A proline near the start of a helix marks this site on the target, a protein-tyrosine-phosphatase from Hyphomicrobiaceae. An 88-residue minibinder lays its β-sheet across that helix and a neighbouring one. All structures and outcomes described here come from computation, not from measurement.

Target sequence: MTARLKTVLVLCTGNSARSIMAEALINSLGAGQWRAVSAGSKPTGRVNPFALAALKAAGIPPPEMPRSKSWNEFATTGAPPIDLVLTVCDSAANETCPRFHGPARVVHLPFPDPAAVEGSDTIILDAFQTVLADMQRMLPSLLMRQADCPTPR

Starting binder: MRRHGKYVEVEVRLSGDIVLDVLIINGRVAIVRVRFRGKKRPKKLVVFYDPDRDTVEVQLSEGIEPEIVERIAEVVRRVLREYRRLNQ

Backbone model:
């Protein structure tokens, strides 16, 4: 196993729900090809409790120090290079992001916003679990395909 | 204990000013709504339970006094332990 882990930066506007779940899911995959981080254009500053609960309930390790953070953190001088930028909500795909280090190839795969669902906590939790299940079905093959892509210039 | 489909919710009075609504997702995790007397918006936090060690880890507790967080953790530990005992 001599191949370098590639870094995927998962973006969503608030970095509190979808991007947190996708980050944790990608890091839980056993293929050894990707390391995930996440950020937002307008971070809420707090990770959504239903995101952490859905991850734990699905047996996916939640982030050790879950944090809603600005995408500017990944554009600073010392920030790690980014191989892939994965936007998981429509609003993030339409926003002009900072220049990240590395190839930073952009791929868009949107998911519905479970935090927008109104109702009881159980209704909201079910929405988070549904989105996470969709991510579990779709993200592994997407990442496998992107790992095989030549780095654009 | 109230059932919400496949989930169970338990109301616990922590003090005269603090009430917990513990939404048990399974025997390893709960979402806790912390209601403070006189506050319109409850705070929500998450508790992870390790049944092998009988310990809890509290997530998203910022803005709550550490002493109160410790009391919430202990109450929820007992709730999840009892939930598991009754559902095993």

The proline is the target's Pro49. Its helix continues through Phe50, Leu52, Ala53, Lys56 and Ala57, making a largely nonpolar surface, with Arg46, Val47, Pro62 and Pro66 in nearby loops. The second helix is more polar, presenting Asp121, Thr122, Leu125, Asp126 and Gln129. Every change below is made in the binder, on the best design so far.

## Round 1: Y7Q and L60Q

Together, Y7Q and L60Q are expected to reduce affinity sharply. In the starting design, the binder's Tyr7 lies against the target's Thr122, Leu125 and Asp126 and hydrogen-bonds to Asp126 and Gln129. Its Leu60, in a loop, rests on the target's Val47, Pro49 and Leu52 and makes a backbone hydrogen bond with Arg46. The variant has no reliable placement, perhaps because glutamine supplies less nonpolar surface at both positions.

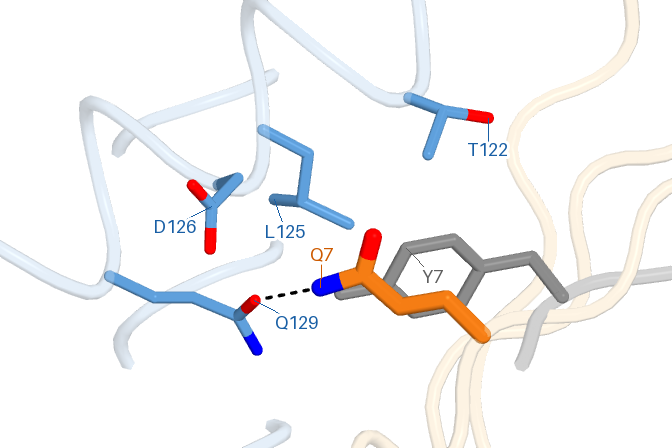
Y7Q beside the target's Thr122, Leu125, Asp126 and Gln129, with the old side chain gray, the new one orange and target residues blue. Throughout, dashed lines are the polar contacts of just the one model drawn; the text counts only contacts that most of the models share.

## Round 2: Y7K and F48L

Y7K with F48L is predicted to be strongly deleterious. The binder's Phe48 normally lies against the target's Lys56 and Pro62, and both lysine's aliphatic stem and proline's ring suit an aromatic partner. Lys7 could in principle pair with the target's Asp126, but with both aromatic rings removed, no dependable complex emerges.

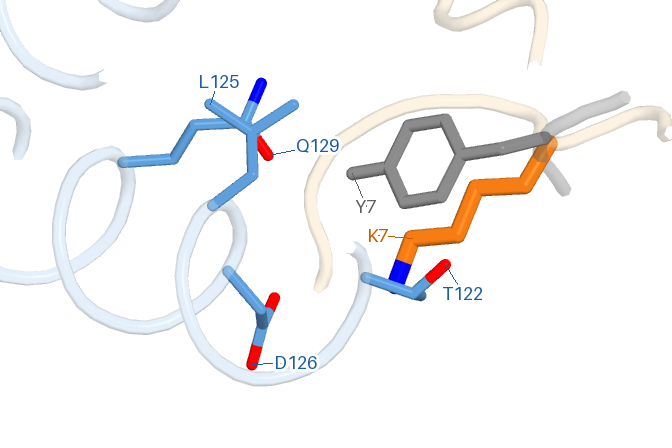
Y7K with the target's Thr122, Leu125, Asp126 and Gln129.

## Round 3: L60S and E62A

With L60S and E62A, the modelled interface deteriorates badly. Ser60 only grazes the target's Arg46, giving up leucine's backbone hydrogen bond and its packing on Val47, Pro49 and Leu52. Binder position 62 hardly reaches Arg46 as either glutamate or alanine, so the uncovered nonpolar patch is the likelier cause.

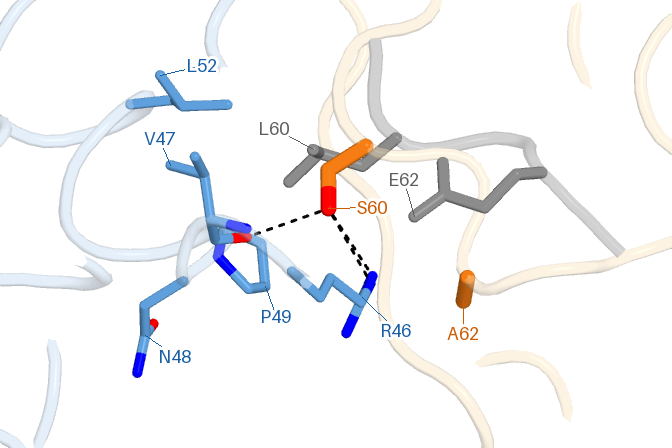
L60S and E62A near the target's Arg46, Val47, Pro49 and Leu52.

## Round 4: H4S and R28E

The variant carrying H4S and R28E is inferior by the score. The binder's His4 leans on the target's Thr122, which the smaller serine scarcely reaches. Glu28 stays as peripheral to the target's Lys56 as Arg28 is, so the charge reversal yields no salt bridge. The binder's Leu60 also loses its backbone bond to Arg46.

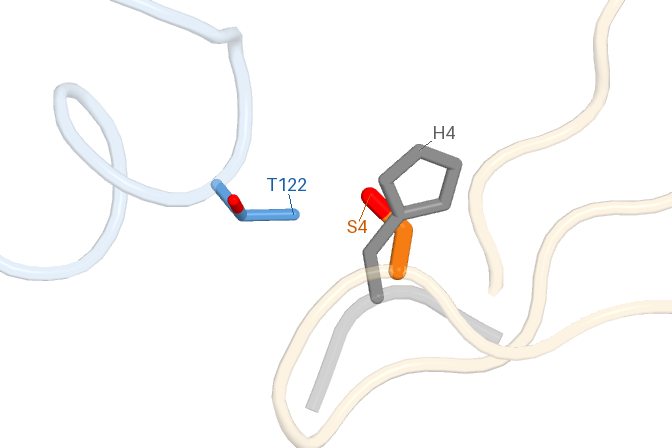
H4S next to the target's Thr122.

## Round 5: I25R and Q59L

I25R and Q59L are expected to hurt considerably. The binder's Ile25 makes a hydrophobic contact with the target's Leu125, while its Gln59 merely brushes Leu52 and Pro66. The position of the variant is uncertain, but a long, charged arginine seems a poor partner for that leucine.

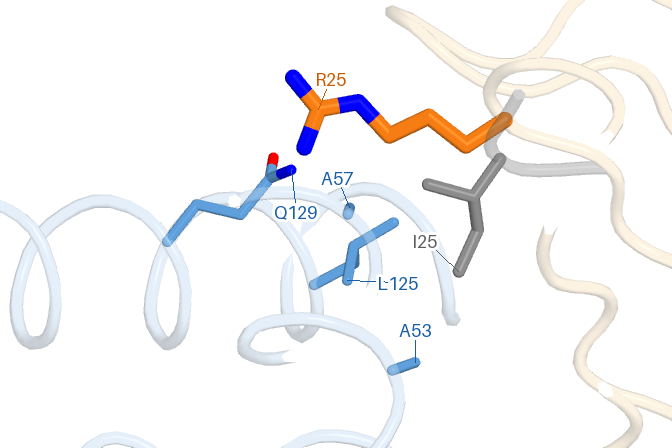
I25R overlaid on the earlier pose, with the target's Ala53, Ala57, Leu125 and Gln129.

## Round 6: F48N and E62V

Combining F48N with E62V gives a design far inferior by the score, with no convincing binding mode. A short, polar asparagine probably cannot replace the ring against the target's Lys56 and Pro62. The binder's Glu62 has little contact to lose, though valine could disturb its loop.

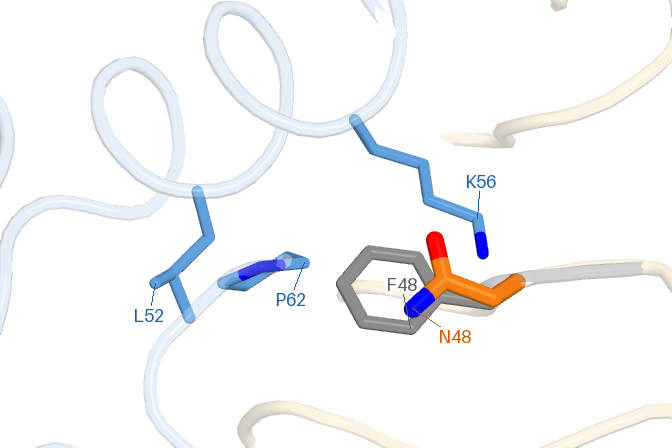
F48N overlaid on the earlier pose, with the target's Leu52, Lys56 and Pro62.

## Round 7: F48N and L60M

F48N, now paired with L60M, is expected to reduce affinity greatly. Again the binder finds no trustworthy position. Methionine preserves the nonpolar character that leucine offers the target's Val47, Pro49 and Leu52, so suspicion falls on Asn48, the change shared with round 6.

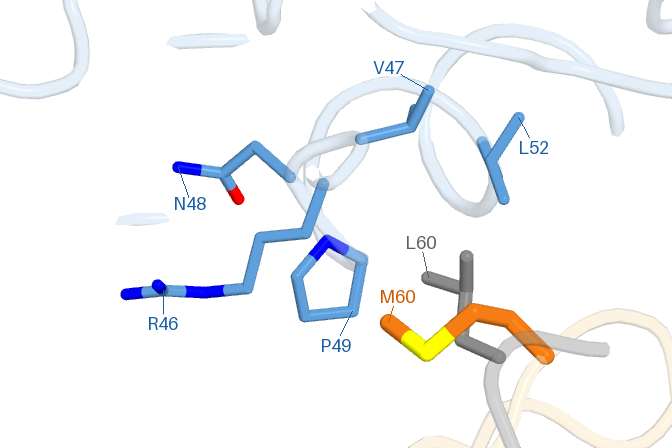
L60M beside the target's Arg46, Val47, Pro49 and Leu52.

## Round 8: I25F and F48W

The modelled interface deteriorates severely under I25F and F48W. Both changes enlarge a hydrophobic side chain, one facing the target's Leu125 and the other its Lys56 and Pro62. Crowding at either is conceivable, but without a reliable pose, contacts cannot settle the matter.

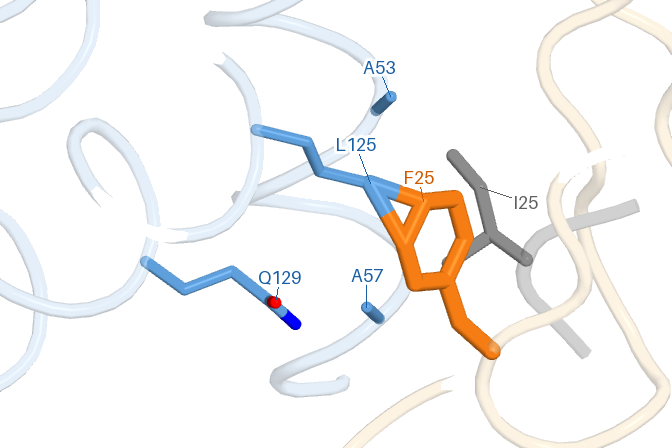
I25F among the target's Ala53, Ala57, Leu125 and Gln129.

## Round 9: N26Y and V29E

N26Y plus V29E is predicted to be highly deleterious, leaving the complex ill-defined. The binder's Asn26 only skims the target's Ala57, but its Val29 sits on Ala53, Lys56 and Ala57. Even with that lysine nearby, a carboxylate over alanine methyl groups would probably shed water without adequate compensation.

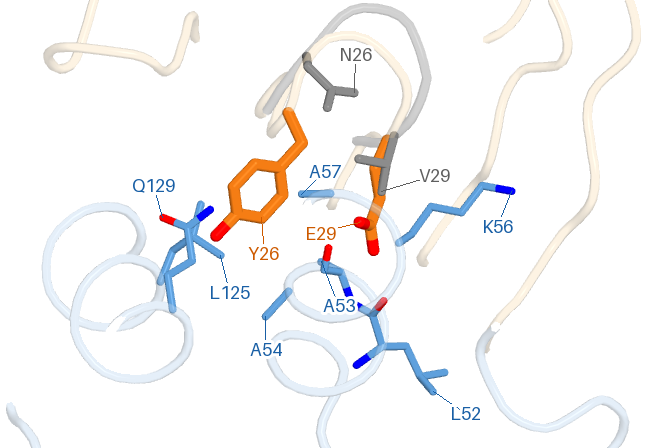
V29E and N26Y overlaid on the earlier pose, near the target's Ala53, Lys56, Ala57 and Leu125.

## Round 10: V29Q and F48V

V29Q and F48V are expected to hurt a great deal, and no credible pose results. Glutamine brings a polar group to the target's Ala53 and Ala57, while valine has less reach than phenylalanine toward Pro62. The original residues both contact the target's Lys56, so this pair may undermine one continuous patch.

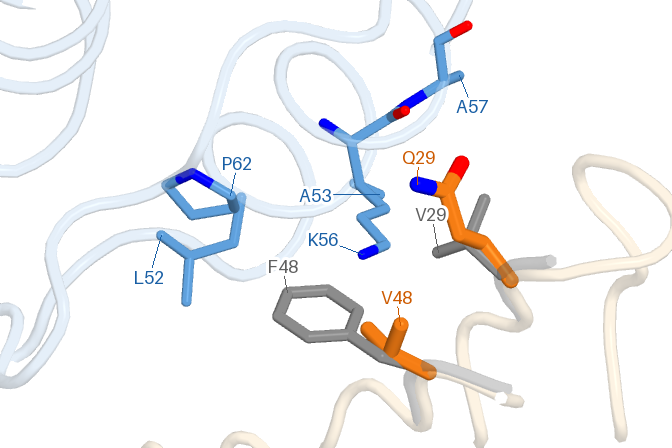
V29Q and F48V overlaid on the earlier pose, with the target's Ala53, Lys56, Ala57 and Pro62.

## Round 11: H4V and K44H

H4V with K44H is expected to enhance affinity. Val4 keeps the contact with the target's Thr122. His44 retains lysine's backbone bond to the target's Arg46 and its contact with Pro49, trades the Asp121 salt bridge for a hydrogen bond, and adds packing on Phe50 and Asp121. A ring that both packs and hydrogen-bonds plausibly suits this junction between the helices, though Val4 may share the credit. Both changes are carried forward.

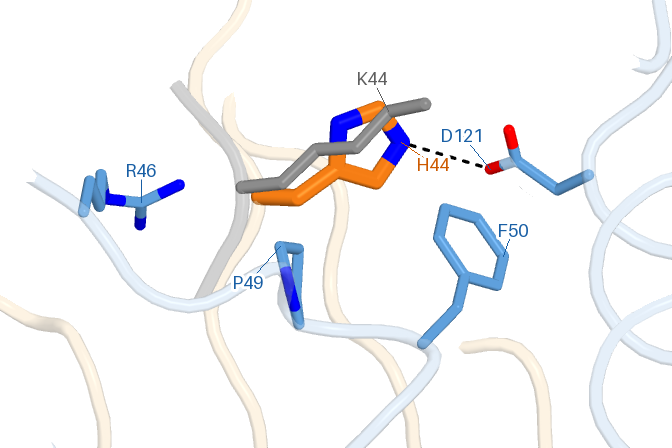
K44H with the target's Arg46, Pro49, Phe50 and Asp121.

## Round 12: V46D and L60W

After V46D and L60W, the modelled interface deteriorates drastically, and the binder cannot be placed with confidence. Its Val46 rests on the target's Pro49 and Ala53, whose side chains offer aspartate no polar partner. Tryptophan may also be too bulky for leucine's place by Val47 and Leu52.

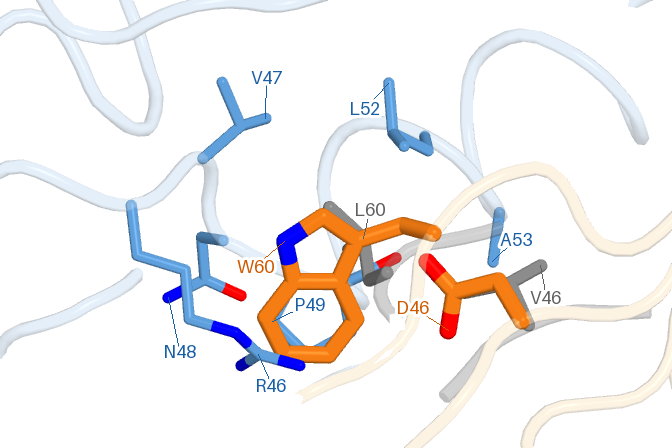
L60W and V46D overlaid on the earlier pose, near the target's Val47, Pro49, Leu52 and Ala53.

## Round 13: L23N and L60Y

L23N and L60Y prove far inferior by the score. Asn23 largely gives up leucine's packing on the target's Asp121 and Thr122. Tyr60 still covers Pro49 and Leu52, but hydrogen-bonds to the Val47 backbone while the bond to Arg46 disappears. The binder seems to shift: its Val29 leaves Ala53 and Ala57, and its Arg41 approaches the like-charged Arg46.

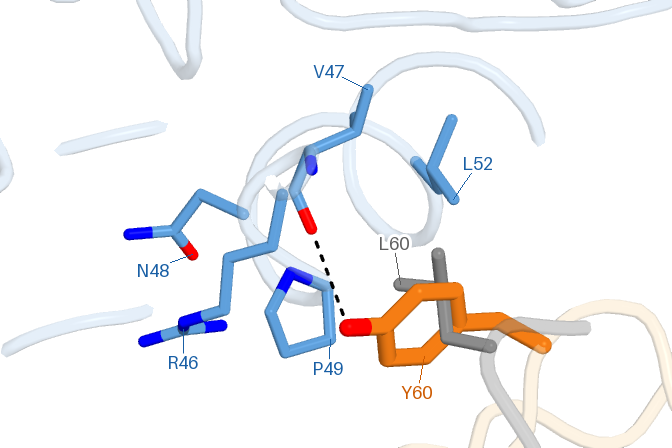
L60Y against the target's Arg46, Val47, Pro49 and Leu52.

## Round 14: Y7F and L60T

The pairing of Y7F and L60T is predicted to be deleterious. Phe7 still lies on the target's Thr122 and Leu125 but, lacking a hydroxyl, cannot hydrogen-bond to Asp126 or Gln129. Thr60 holds no lasting contact. The binder's Val46 and Phe48 pick up Leu52, and its Ser61 meets Arg46, apparently without making up the losses.

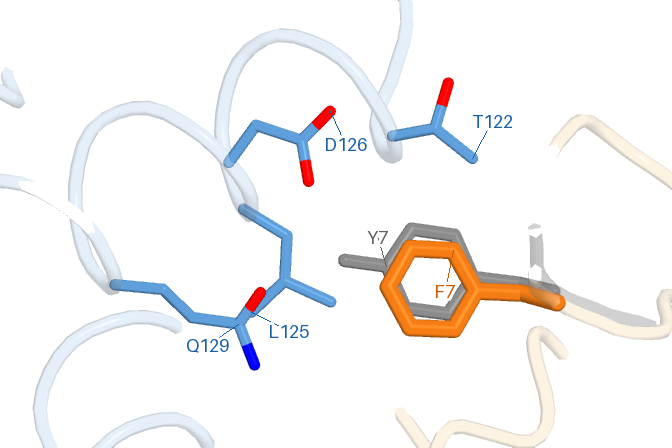
Y7F facing the target's Thr122, Leu125, Asp126 and Gln129.

## Round 15: V46A and L60M

With V46A and L60M, the modelled interface improves. Met60 preserves leucine's contacts and extends its packing to the target's Arg46 and Pro66. Ala46 keeps Pro49 but releases Ala53. Nearby, the binder's Ile31 gains Pro49 as its His44 loses that contact, and its Phe48 gains Leu52. A smaller residue beside a longer, flexible one may let the surfaces settle together, even though the binder's Glu9 now nears the like-charged Asp121. Both changes are kept, and their effects cannot be separated.

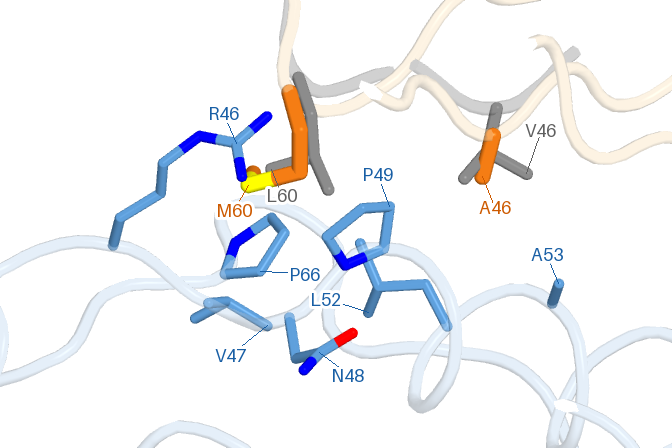
L60M and V46A with the target's Arg46, Val47, Pro49, Leu52, Ala53 and Pro66.

## Round 16: Y7R and I25W

Y7R together with I25W is expected to reduce affinity substantially. Locally the contacts look reasonable: Arg7 loses the target's Leu125 but forms a salt bridge with Asp126 and still bonds to Gln129, while Trp25 covers Leu125 and Gln129. However, the binder's Val4 leaves Thr122 and its His44 loses the backbone bond to Arg46, suggesting that the larger side chains displace the sheet.

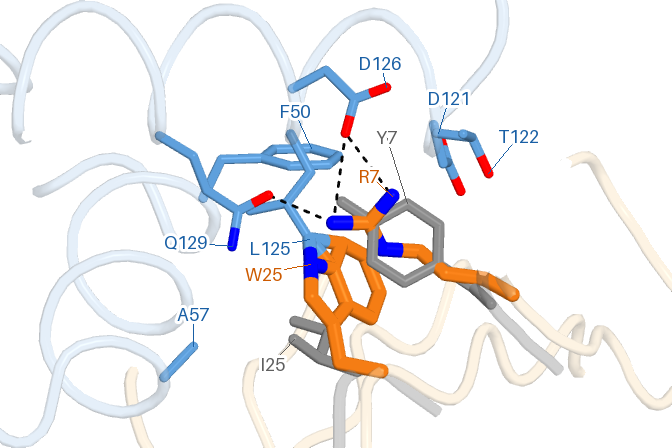
Y7R and I25W near the target's Thr122, Leu125, Asp126 and Gln129.

## Round 17: V4R and F48W

V4R and F48W are predicted to be roughly neutral, and neither is kept. Trp48 adds the target's Ala53 to phenylalanine's contacts with Leu52, Lys56 and Pro62. Arg4 has only a glancing contact with Thr122, and the binder's Val29, Ala46 and Gln59 lose some packing. Tryptophan can evidently fit here, which points toward I25F in round 8, although the background differs.

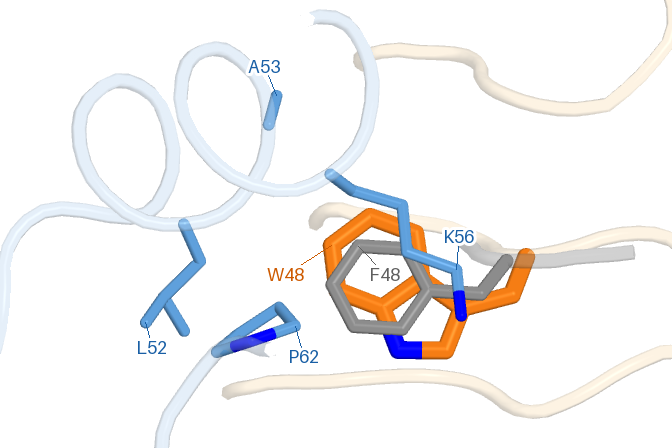
F48W against the target's Leu52, Ala53, Lys56 and Pro62.

## Round 18: R33L and F48L

R33L with F48L is expected to hurt severely, and no dependable pose is found. Leucine cannot make the salt bridge that the binder's Arg33 forms with the target's Asp121. At position 48, as in round 2, it removes the ring facing Lys56 and Pro62. Either loss could be responsible.

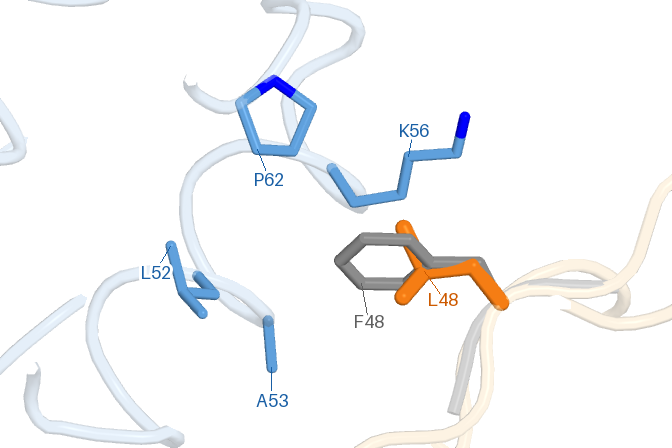
F48L overlaid on the earlier pose, with the target's Leu52, Ala53, Lys56 and Pro62.

## What the target wants

The best design overall comes from round 15 and carries H4V, K44H, V46A and L60M. It is superior to the start by the score, and its interface is predicted with confidence.

Final binder: MRRVGKYVEVEVRLSGDIVLDVLIINGRVAIVRVRFRGKKRPKHLAVFYDPDRDTVEVQMSEGIEPEIVERIAEVVRRVLREYRRLNQ

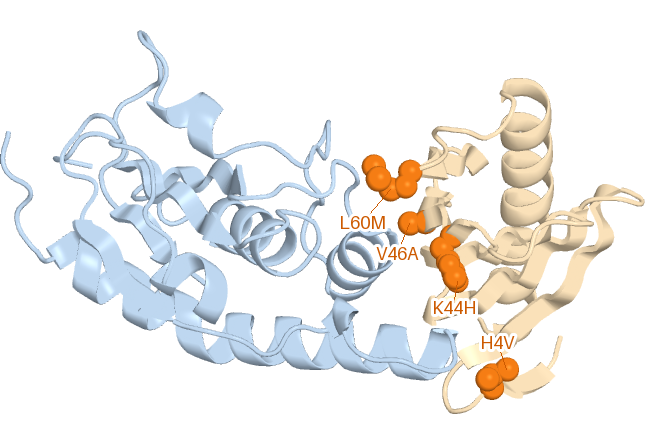
The final complex, with the target pale blue, the binder pale orange and side chains that differ from the start as orange spheres.

Because the changes come in pairs, preferences at single positions remain inferences. Over the target's Pro49 helix and nearby loops, the predictions favor nonpolar coverage: methionine or leucine at binder position 60, an aromatic ring at 48, and compact hydrophobic residues at 29, 31 and 46. Backbone hydrogen bonds from binder positions 44 and 60 hold the target's Arg46.

Against the second helix, they favor the binder's Tyr7, with its ring on Thr122 and Leu125 and its hydrogen bonds to Asp126 and Gln129, supported by aliphatic residues at 4, 23 and 25. The target's Asp121 is met by the binder's Arg33 and His44, and Asp126 also pairs with the binder's Lys6.

The predictions argue against polar or charged side chains at binder positions 23, 29 and 46, small or polar residues at 48 and 60, and bulky replacements at 25 and 60. A new salt bridge, they suggest, is no bargain if packing and backbone bonds are lost elsewhere.